Substitutions in a minibinder against an archaeal pyruvate kinase C-terminal domain-containing protein

The target is a pyruvate kinase C-terminal domain-containing protein from Archaea.

Target sequence: MSVKTYYFDKASSKHTGKVLALAKEYLIDNPDIEHVVVATTEGATGIAAAKEFPDNKVIVVSHQTGFAVENENELSDANRLQIEKLGAEVLTATHVFAGIARSFRKELGTWMTTEIVAVALKTFGQGTKVCAEIAMMAADAGLVPVDKDVVCVGGTGRGADTAWVIRPANSHAFTKMRMKACLCKPLEF

Starting binder sequence: HLTQAELLQILYELMYAALDGDEDAARGVEELMRYLRRNYAESDPDFFRRAEDMVDNIMEDPG

Predicted starting complex, target first:
């Protein structure tokens, strides 16, 4: 068995449609995979994924509230409702790599393990770090199993440029997670 | 003349364009932050801090 990786020339939100199409091709060939976990900023990627994967359980992971502006989320109520009406579930929660550790780094300059792990994952691109992060967020929320593979979709900012097949783990058992197959990622990032 | 809300929205869009590889947008972020520092850092420090936080948070976009 072989799995091919598609490489985009560089990171870009323009790749979102191609990323979803490549993930769809893999899911058609691997029907035992039930879950797709997708990062979204403002909802556009989440809506597109909810439409692309009607036969899968789609979990759309937004930013934590207060990421850009206190008490606000970039995912509007209208886009959240549309994602849910398309049959997907929206998850808004603390990011496993960026919670409390980020405040200590910003205030005190102290680098903690979770942000160091995120830096290491970013050597494969920002979208790879995002895929790992949202897999654990979804597992901790009880929305994906840890004993089955899922497809994760992430990107560098808005949109998508990366997809991975992942065996999720709860965040407290991070080292049990498996980044199994890269379906696509940018070559330059 | 742009409101504070309009300035933050411009900063937000420039930041995401810069993350998408737009070099002119990246330079635009630097220029807008210098403008905001000159005009607001003393007169409305809470607003300027919100702008700084937005830049820092988006630069470390969690996905």
């Amino acid at each position: 068995m072989s799995v091919k990786t598609y490489y985009f020339d560089k990171a870009s939100s323009k790749h979102t449609g191609k990323v979803l199409a490549l993930a769809k091709e893999y899911l058609i060939d691997n029907p035992d995979i039930e879950h797709v976990v997708v990062a979204t900023t403002e909802g556009a990627t989440g809506i597109a994924a909810a439409k692309e994967f009607p036969d899968n359980k789609v979990i759309v992971v937004s930013h934590q509230t207060g990421f850009a502006v206190e008490n606000e989320n970039e995912l509007s109520d209208a886009n959240r409702l549309q994602i849910e009406k398309l049959g997907a579930e929206v998850l808004t929660a603390t990011h496993v790599f960026a919670g409390i550790a980020r405040s200590f780094r910003k205030e005190l300059g102290t680098w903690m393990t979770t942000e160091i792990v995120a830096v290491a994952l970013k050597t494969f691109g920002q979208g790879t770090k995002v895929c790992a992060e949202i897999a654990m967020m979804a597992a901790d929320a009880g929305l994906v199993p840890v004993d089955k593979d899922v497809v994760c979709v992430g990107g560098t900012g808005r949109g998508a440029d990366t997809a991975w097949v992942i065996r999720p783990a709860n965040s407290h058992a991070f080292t049990k997670m498996r980044m199994k197959a890269c379906l696509c990622k940018p070559l330059e990032f | 003349h742009l409101t504070q809300a309009e300035l933050l929205q411009i900063l937000y869009e420039l930041m995401y364009a810069a993350l998408d590889g737009d070099e002119d947008a990246a330079r635009g972020v630097e220029e807008l932050m210098r403008y905001l520092r000159r005009n607001y850092a003393e007169s409305d420090p809470d607003f300027f801090r919100r702008a700084e936080d937005m830049v820092d948070n988006i630069m470390e976009d969690p996905g």

All structures and outcomes here are computed predictions, and none has been tested experimentally.

Variant 1. Against the starting design, which is the first incumbent, changing binder arginine 38 to glutamate gives a tie on predicted affinity. This position lies in helix 2, and neither side chain keeps a stable contact with the target, which probably explains why reversing the charge matters so little. The incumbent stays.

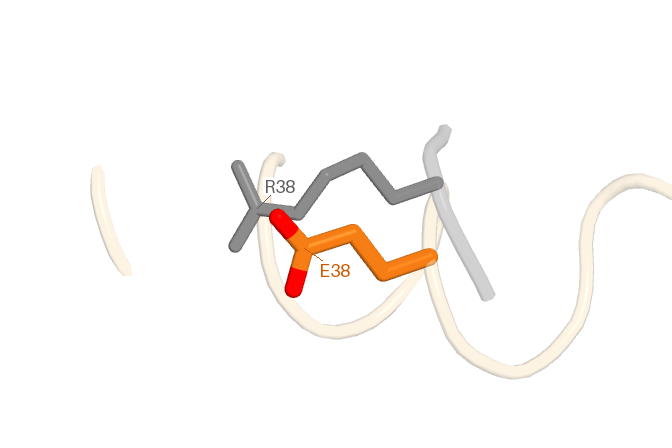
Arginine 38 to glutamate, with no target residue near enough to draw; close-ups show the old side chain in gray, the new one in orange and target residues in blue. Throughout, dashed lines are the polar contacts of just the one model drawn; a bond that most other predictions lack is treated as absent in the text.

Variant 2. For this binder, aspartate 61 to tyrosine is predicted to help binding. In the binder's C-terminal loop, Asp61 hydrogen-bonds to target His63 and, through its backbone, to target Gln126. Tyr61 instead lies against target Phe67, Phe97, Ala98, Arg102 and Lys129, and hydrogen-bonds to the Phe97 backbone. Binder Pro62 loses its packing, while binder Leu19, Met54 and Ile58 pick up contacts. The ring plausibly helps by covering nonpolar surface while keeping a polar tip. Tyr61 is carried forward.

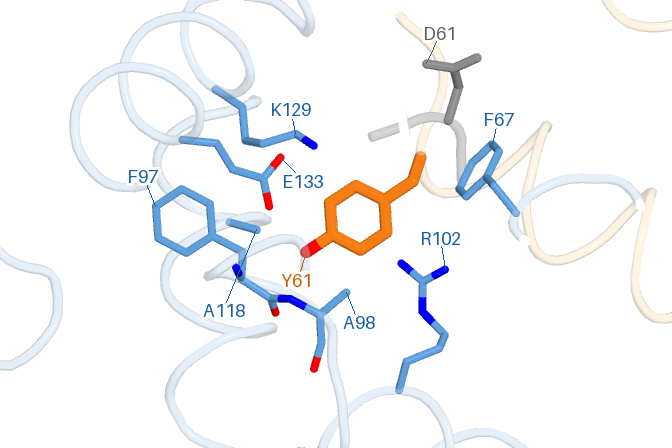
Aspartate 61 to tyrosine, with target residues including Phe67, Phe97, Ala98, Arg102 and Lys129.

Variant 3. Given tyrosine 12 to lysine, isoleucine 58 to tryptophan and tyrosine 61 to arginine, the variant is expected to fall far short of the incumbent in binding the target. In the incumbent, Tyr12 in helix 1 hydrogen-bonds to target Glu42 and Glu74, while Ile58 in helix 3 and Tyr61 both touch target Phe67. The variant has no reliable modelled placement, so its contacts cannot be read. Crowding by tryptophan, or repulsion between Arg61 and target Arg102 and Lys129, is conceivable, but no single cause is isolated. None is kept.

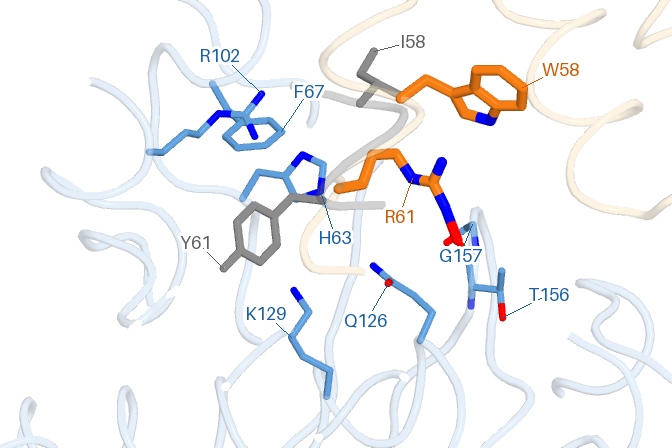
Tyrosine 61 to arginine and isoleucine 58 to tryptophan, with target residues including Phe67, Arg102 and Lys129.

Variant 4. Against the incumbent, the glycine 63 to tryptophan variant wins on predicted affinity by a large margin. Gly63, the binder's last residue, offers only a backbone hydrogen bond to target Gly157. Trp63 settles among target Ala39, Thr40, Ser62, His63 and His95 and the helical residues Val130, Glu133, Ile134 and Met137. It hydrogen-bonds to the backbone of target Thr40 and Val61, and its own backbone bonds to target Thr41 and His63. The indole appears to fill a pocket that glycine leaves empty, combining nonpolar burial with hydrogen bonding. Trp63 joins the incumbent.

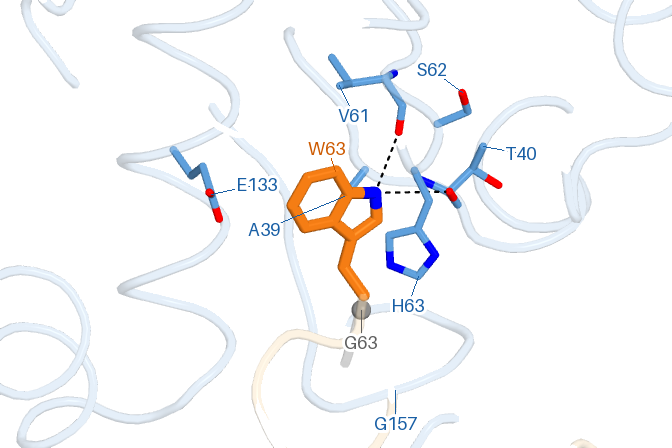
Glycine 63 to tryptophan, with target residues including Ala39, Thr40, Val61, His63 and Glu133.

Variant 5. In the model, methionine 54 to phenylalanine hinders binding. Both side chains reach from helix 3 to target Ala68, so the ring finds no new partner, and binder Tyr12 loses its own contact with Ala68. A rigid ring may fit this shared spot less easily than flexible methionine. Met54 stays.

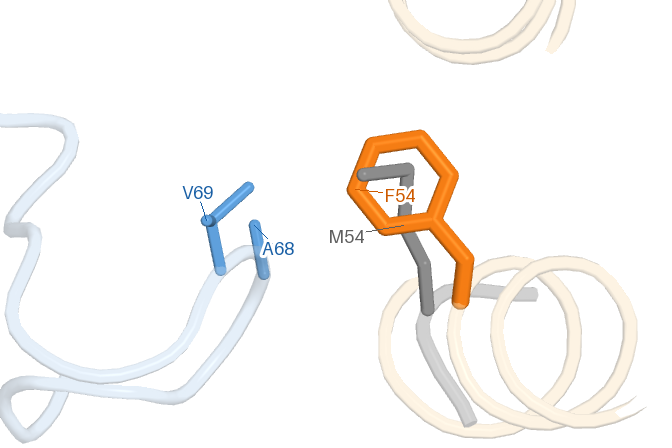
Methionine 54 to phenylalanine, with target Ala68 and Val69.

Variant 6. Given tyrosine 16 to aspartate, the variant is expected to bind far more weakly than the incumbent. From helix 1, Tyr16 rests against target Thr41, Gly157 and Arg158 and hydrogen-bonds to target Glu74. Asp16 retains only Arg158, now with a salt bridge. Binder Tyr12 also gains contact with Arg158, giving up its packing against target Glu42 and Ala68. One charge pair seems a poor exchange for a ring that spans several target loops. Tyr16 is retained.

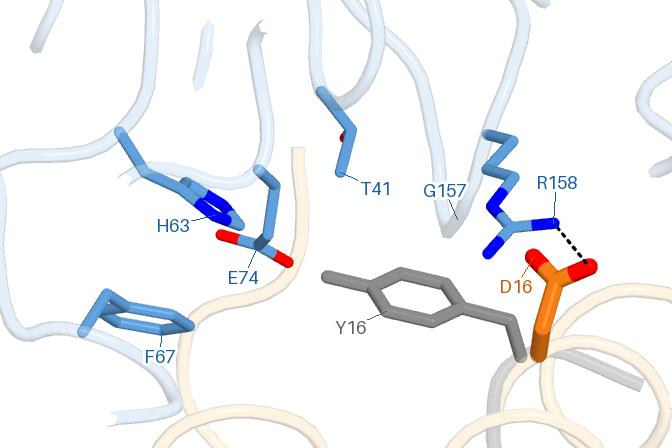
Tyrosine 16 to aspartate, with target residues including Thr41, Glu74, Gly157 and Arg158.

Variant 7. Against the incumbent, the tyrosine 61 to phenylalanine variant loses on predicted affinity. With Trp63 present, Tyr61 touches target Phe67, Ala98, Arg102 and Glu115 and hydrogen-bonds to Glu115. Phe61 cannot make that bond. It keeps touching Arg102 and Glu115 but leaves Phe67 and Ala98 for target Arg105, Trp111 and Lys122, and binder Glu60 loses its salt bridge to Arg102. The hydroxyl probably helps position the ring in these highly charged surroundings. The incumbent keeps Tyr61.

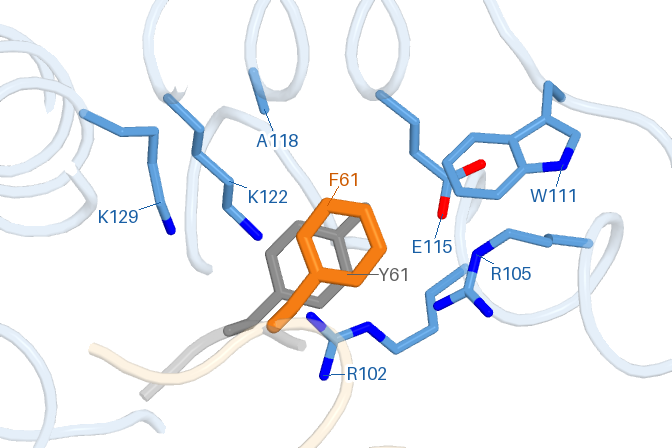
Tyrosine 61 to phenylalanine, with target residues including Arg102, Arg105, Trp111, Glu115 and Lys122.

Variant 8. For this binder, which now carries Tyr61 and Trp63, arginine 38 to glutamate is predicted to be binding-neutral. As in variant 1, neither residue has a lasting target partner, so the changes at the C-terminus have apparently not brought this part of helix 2 into play. Arg38 stays.

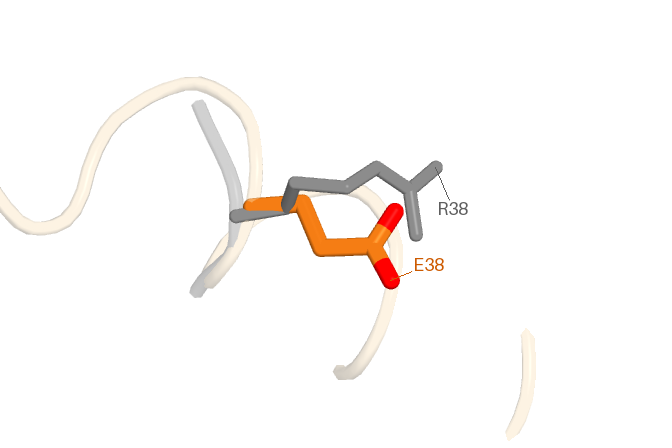
Arginine 38 to glutamate, with no target residue within drawing range.

Variant 9. Given tyrosine 35 to phenylalanine, tyrosine 61 to aspartate and proline 62 to glycine, the variant is expected to surpass the incumbent in binding the target. Position 35, in helix 2, has no persistent target contact before or after. Asp61 gives up the tyrosine's bond to target Glu115 but still touches Phe67, and it forms salt bridges with target Arg102 and Lys129, which it lacks in the starting design. Gly62 loses proline's packing against target Gln126 while keeping the backbone hydrogen bond. Binder Trp63 gains a backbone bond to target Gly155 and loses its bond to Thr40.

Returning to aspartate need not contradict variant 2, because its neighbors have changed. A flexible glycine beside an anchored tryptophan may let the carboxylate reach the basic residues, although no substitution can be credited alone. All three are carried forward.

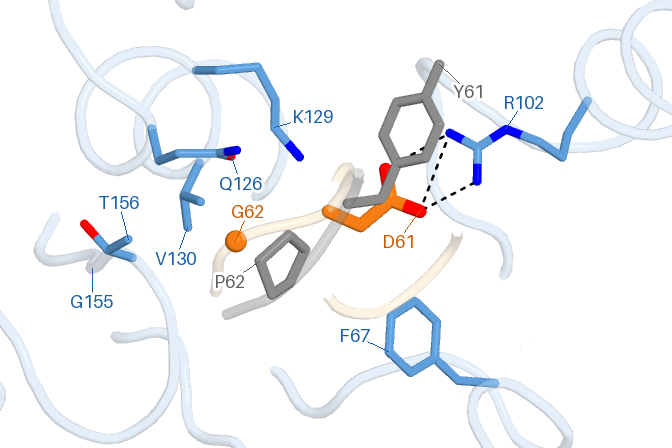
Tyrosine 61 to aspartate and proline 62 to glycine, with target residues including Phe67, Arg102, Gln126 and Lys129.

Variant 10. Against the incumbent, the variant with tyrosine 12 to lysine, glutamate 13 to asparagine and methionine 54 to glutamine loses on predicted affinity. Lys12 trades the tyrosine's hydrogen bonds and Ala68 contact for a salt bridge to target Glu42, and still touches target Glu74. Asn13 removes a negative charge near Glu42 but reduces the salt bridge with target Arg158 to a hydrogen bond. Gln54 keeps methionine's contact with target Ala68 using a more polar side chain. The lost Arg158 charge pair or the added polarity beside Ala68 could be responsible, but the effects are not separated. The incumbent stands.

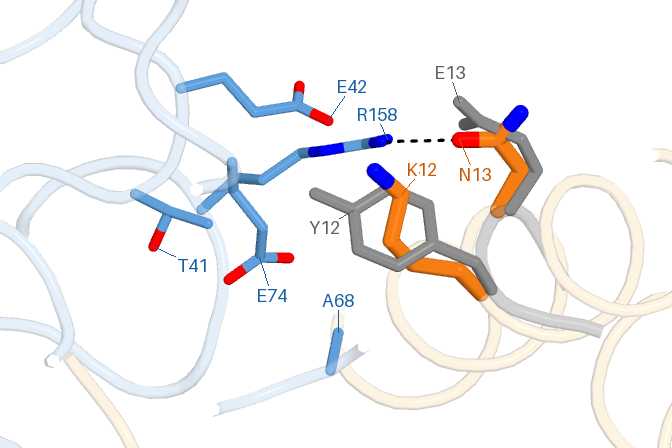
Tyrosine 12 to lysine and glutamate 13 to asparagine, with target Thr41, Glu42, Ala68, Glu74 and Arg158.

Variant 11. For this binder, combining tyrosine 12 to histidine, tyrosine 16 to glutamate and tryptophan 63 to threonine is predicted to hinder binding severely. The substitutions replace both tyrosines facing the target loops around Glu42, Glu74 and Arg158, along with the indole in the pocket. The model no longer places the binder with confidence, so no new contacts can be described. The result fits variants 4 and 6 and suggests that both ends of the interface are weakened together, in unknown proportions. All three are dropped.

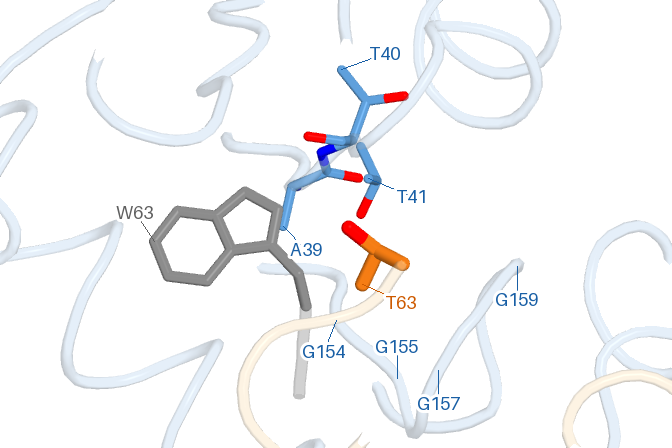
Tryptophan 63 to threonine, with target residues including Ala39, Thr40, Thr41, Gly155 and Gly157.

Variant 12. Given tryptophan 63 to serine, the variant is expected to fall short of the incumbent in binding. Ser63 lies along target Gly155, Thr156 and Gly157, with hydrogen bonds to the Gly155 backbone and to target His63. The packing against target Ala39, His95, Val130, Ile134 and Met137 disappears, as does the bond from binder Gly62 to target Gln126. Hydrogen bonds from a small residue apparently cannot make up for the vacated pocket. Trp63 stays.

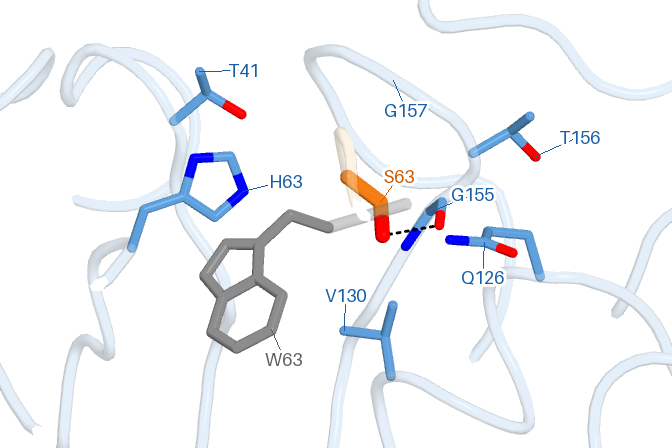
Tryptophan 63 to serine, with target residues including His63, Val130, Gly155, Thr156 and Gly157.

Variant 13. Against the incumbent, the variant with tyrosine 16 to lysine, leucine 19 to valine and glutamate 60 to leucine loses heavily on predicted affinity. Lys16 still reaches target Gly157 and Arg158, bonding to the Gly157 backbone, but loses Thr41 and Glu74. Also in helix 1, Val19 sits against target Thr156, which leucine only grazes. In helix 3, Leu60 touches target Arg102 but forfeits the salt bridges to Arg102 and Arg105, though it also removes a like charge near target Glu115. Binder Tyr12 loses hold of target Glu42. Losing the ring at 16 and the charge at 60 are both plausible causes, and neither is isolated here. The incumbent is unchanged.

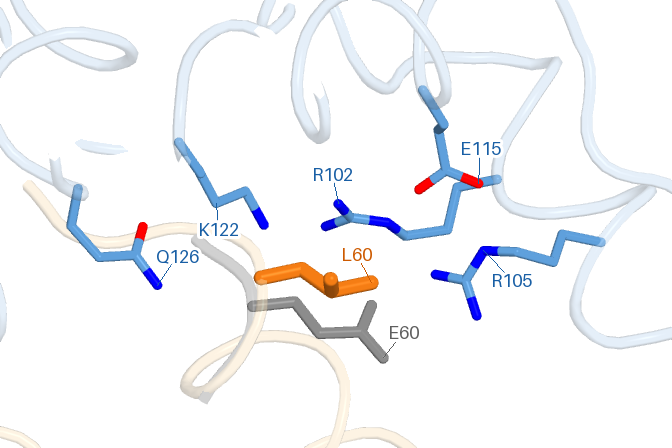
Glutamate 60 to leucine, with target Arg102, Arg105, Glu115, Lys122 and Gln126.

Variant 14. On its own, tyrosine 12 to lysine is predicted to be binding-neutral. Lys12 gives up the tyrosine's contacts with target Glu42 and Ala68 but forms a salt bridge with target Glu74, and binder Tyr16 gains packing there. This acidic patch seems to accept a positive charge about as well as a hydrogen-bonding ring. The losses in variants 3 and 10 therefore probably involve their other substitutions, although the context differs. The incumbent keeps Tyr12.

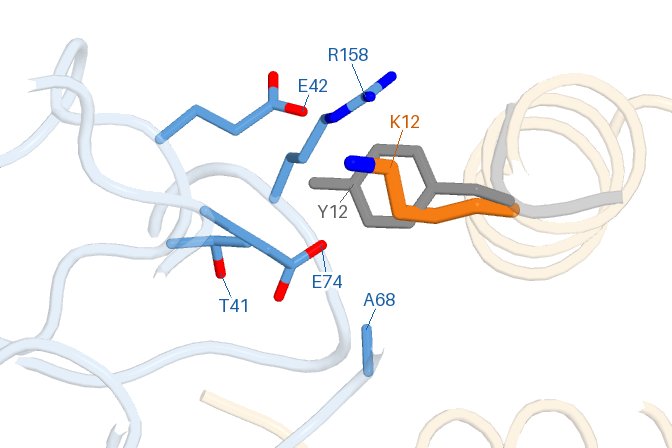
Tyrosine 12 to lysine, with target Thr41, Glu42, Ala68, Glu74 and Arg158.

Variant 15. Given aspartate 61 to glutamate, the variant is expected to roughly equal the incumbent in binding the target. Glu61 preserves the salt bridges to target Arg102 and Lys129, the Phe67 contact and the backbone bond to target His63. The longer chain adds packing against Arg102 but brings its charge near target Glu115 and Glu133, and these effects may cancel. A new salt bridge from binder Arg49 to target Glu107 brings no evident net gain. Asp61 stays.

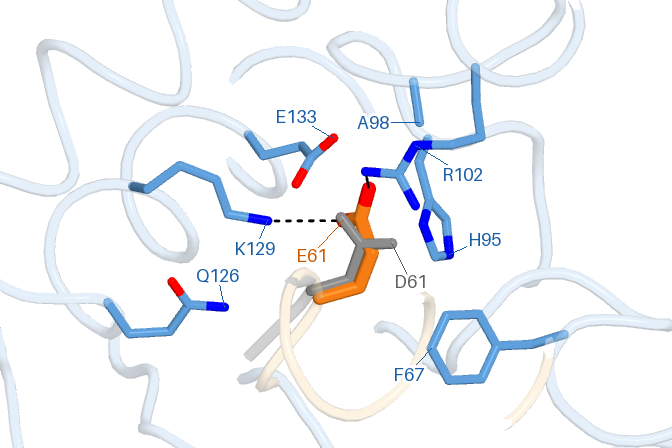
Aspartate 61 to glutamate, with target residues including Phe67, Arg102, Lys129 and Glu133.

The best design overall is variant 9, which is predicted to bind far better than the start and has a confidently modelled interface. Its net substitutions are tyrosine 35 to phenylalanine, proline 62 to glycine and glycine 63 to tryptophan.

Final binder sequence: HLTQAELLQILYELMYAALDGDEDAARGVEELMRFLRRNYAESDPDFFRRAEDMVDNIMEDGW

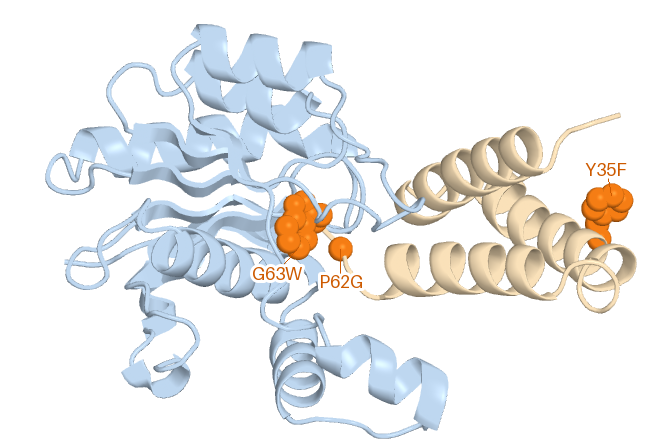
The whole final complex, with the target in pale blue, the binder in pale orange and side chains that differ from the start as orange spheres.

The predictions favor a binder with two aromatic anchors. Trp63 fills the target pocket lined by Ala39, His63, Val130, Ile134 and Met137, and Tyr16 spans target Thr41, Glu74 and Arg158. Small or charged replacements fare worse wherever they are tried at these positions.

Near target Arg102, Arg105 and Lys129, the predictions favor acidic side chains: Glu60, and aspartate or glutamate at 61 when Gly62 and Trp63 follow. With proline at 62, tyrosine is preferred at 61, and phenylalanine is a poorer stand-in. Binder position 12 accepts tyrosine or lysine facing target Glu74, while position 54 favors methionine over a rigid ring beside target Ala68. Binder Glu13 pairs with target Arg158, and binder Asp53 and Asp56 with target Lys106, but these, like Glu60, are not tested singly. Position 38, outside the interface, tolerates either charge. Above all, the predictions argue against emptying the tryptophan pocket or trading the ring at 16 for a charge.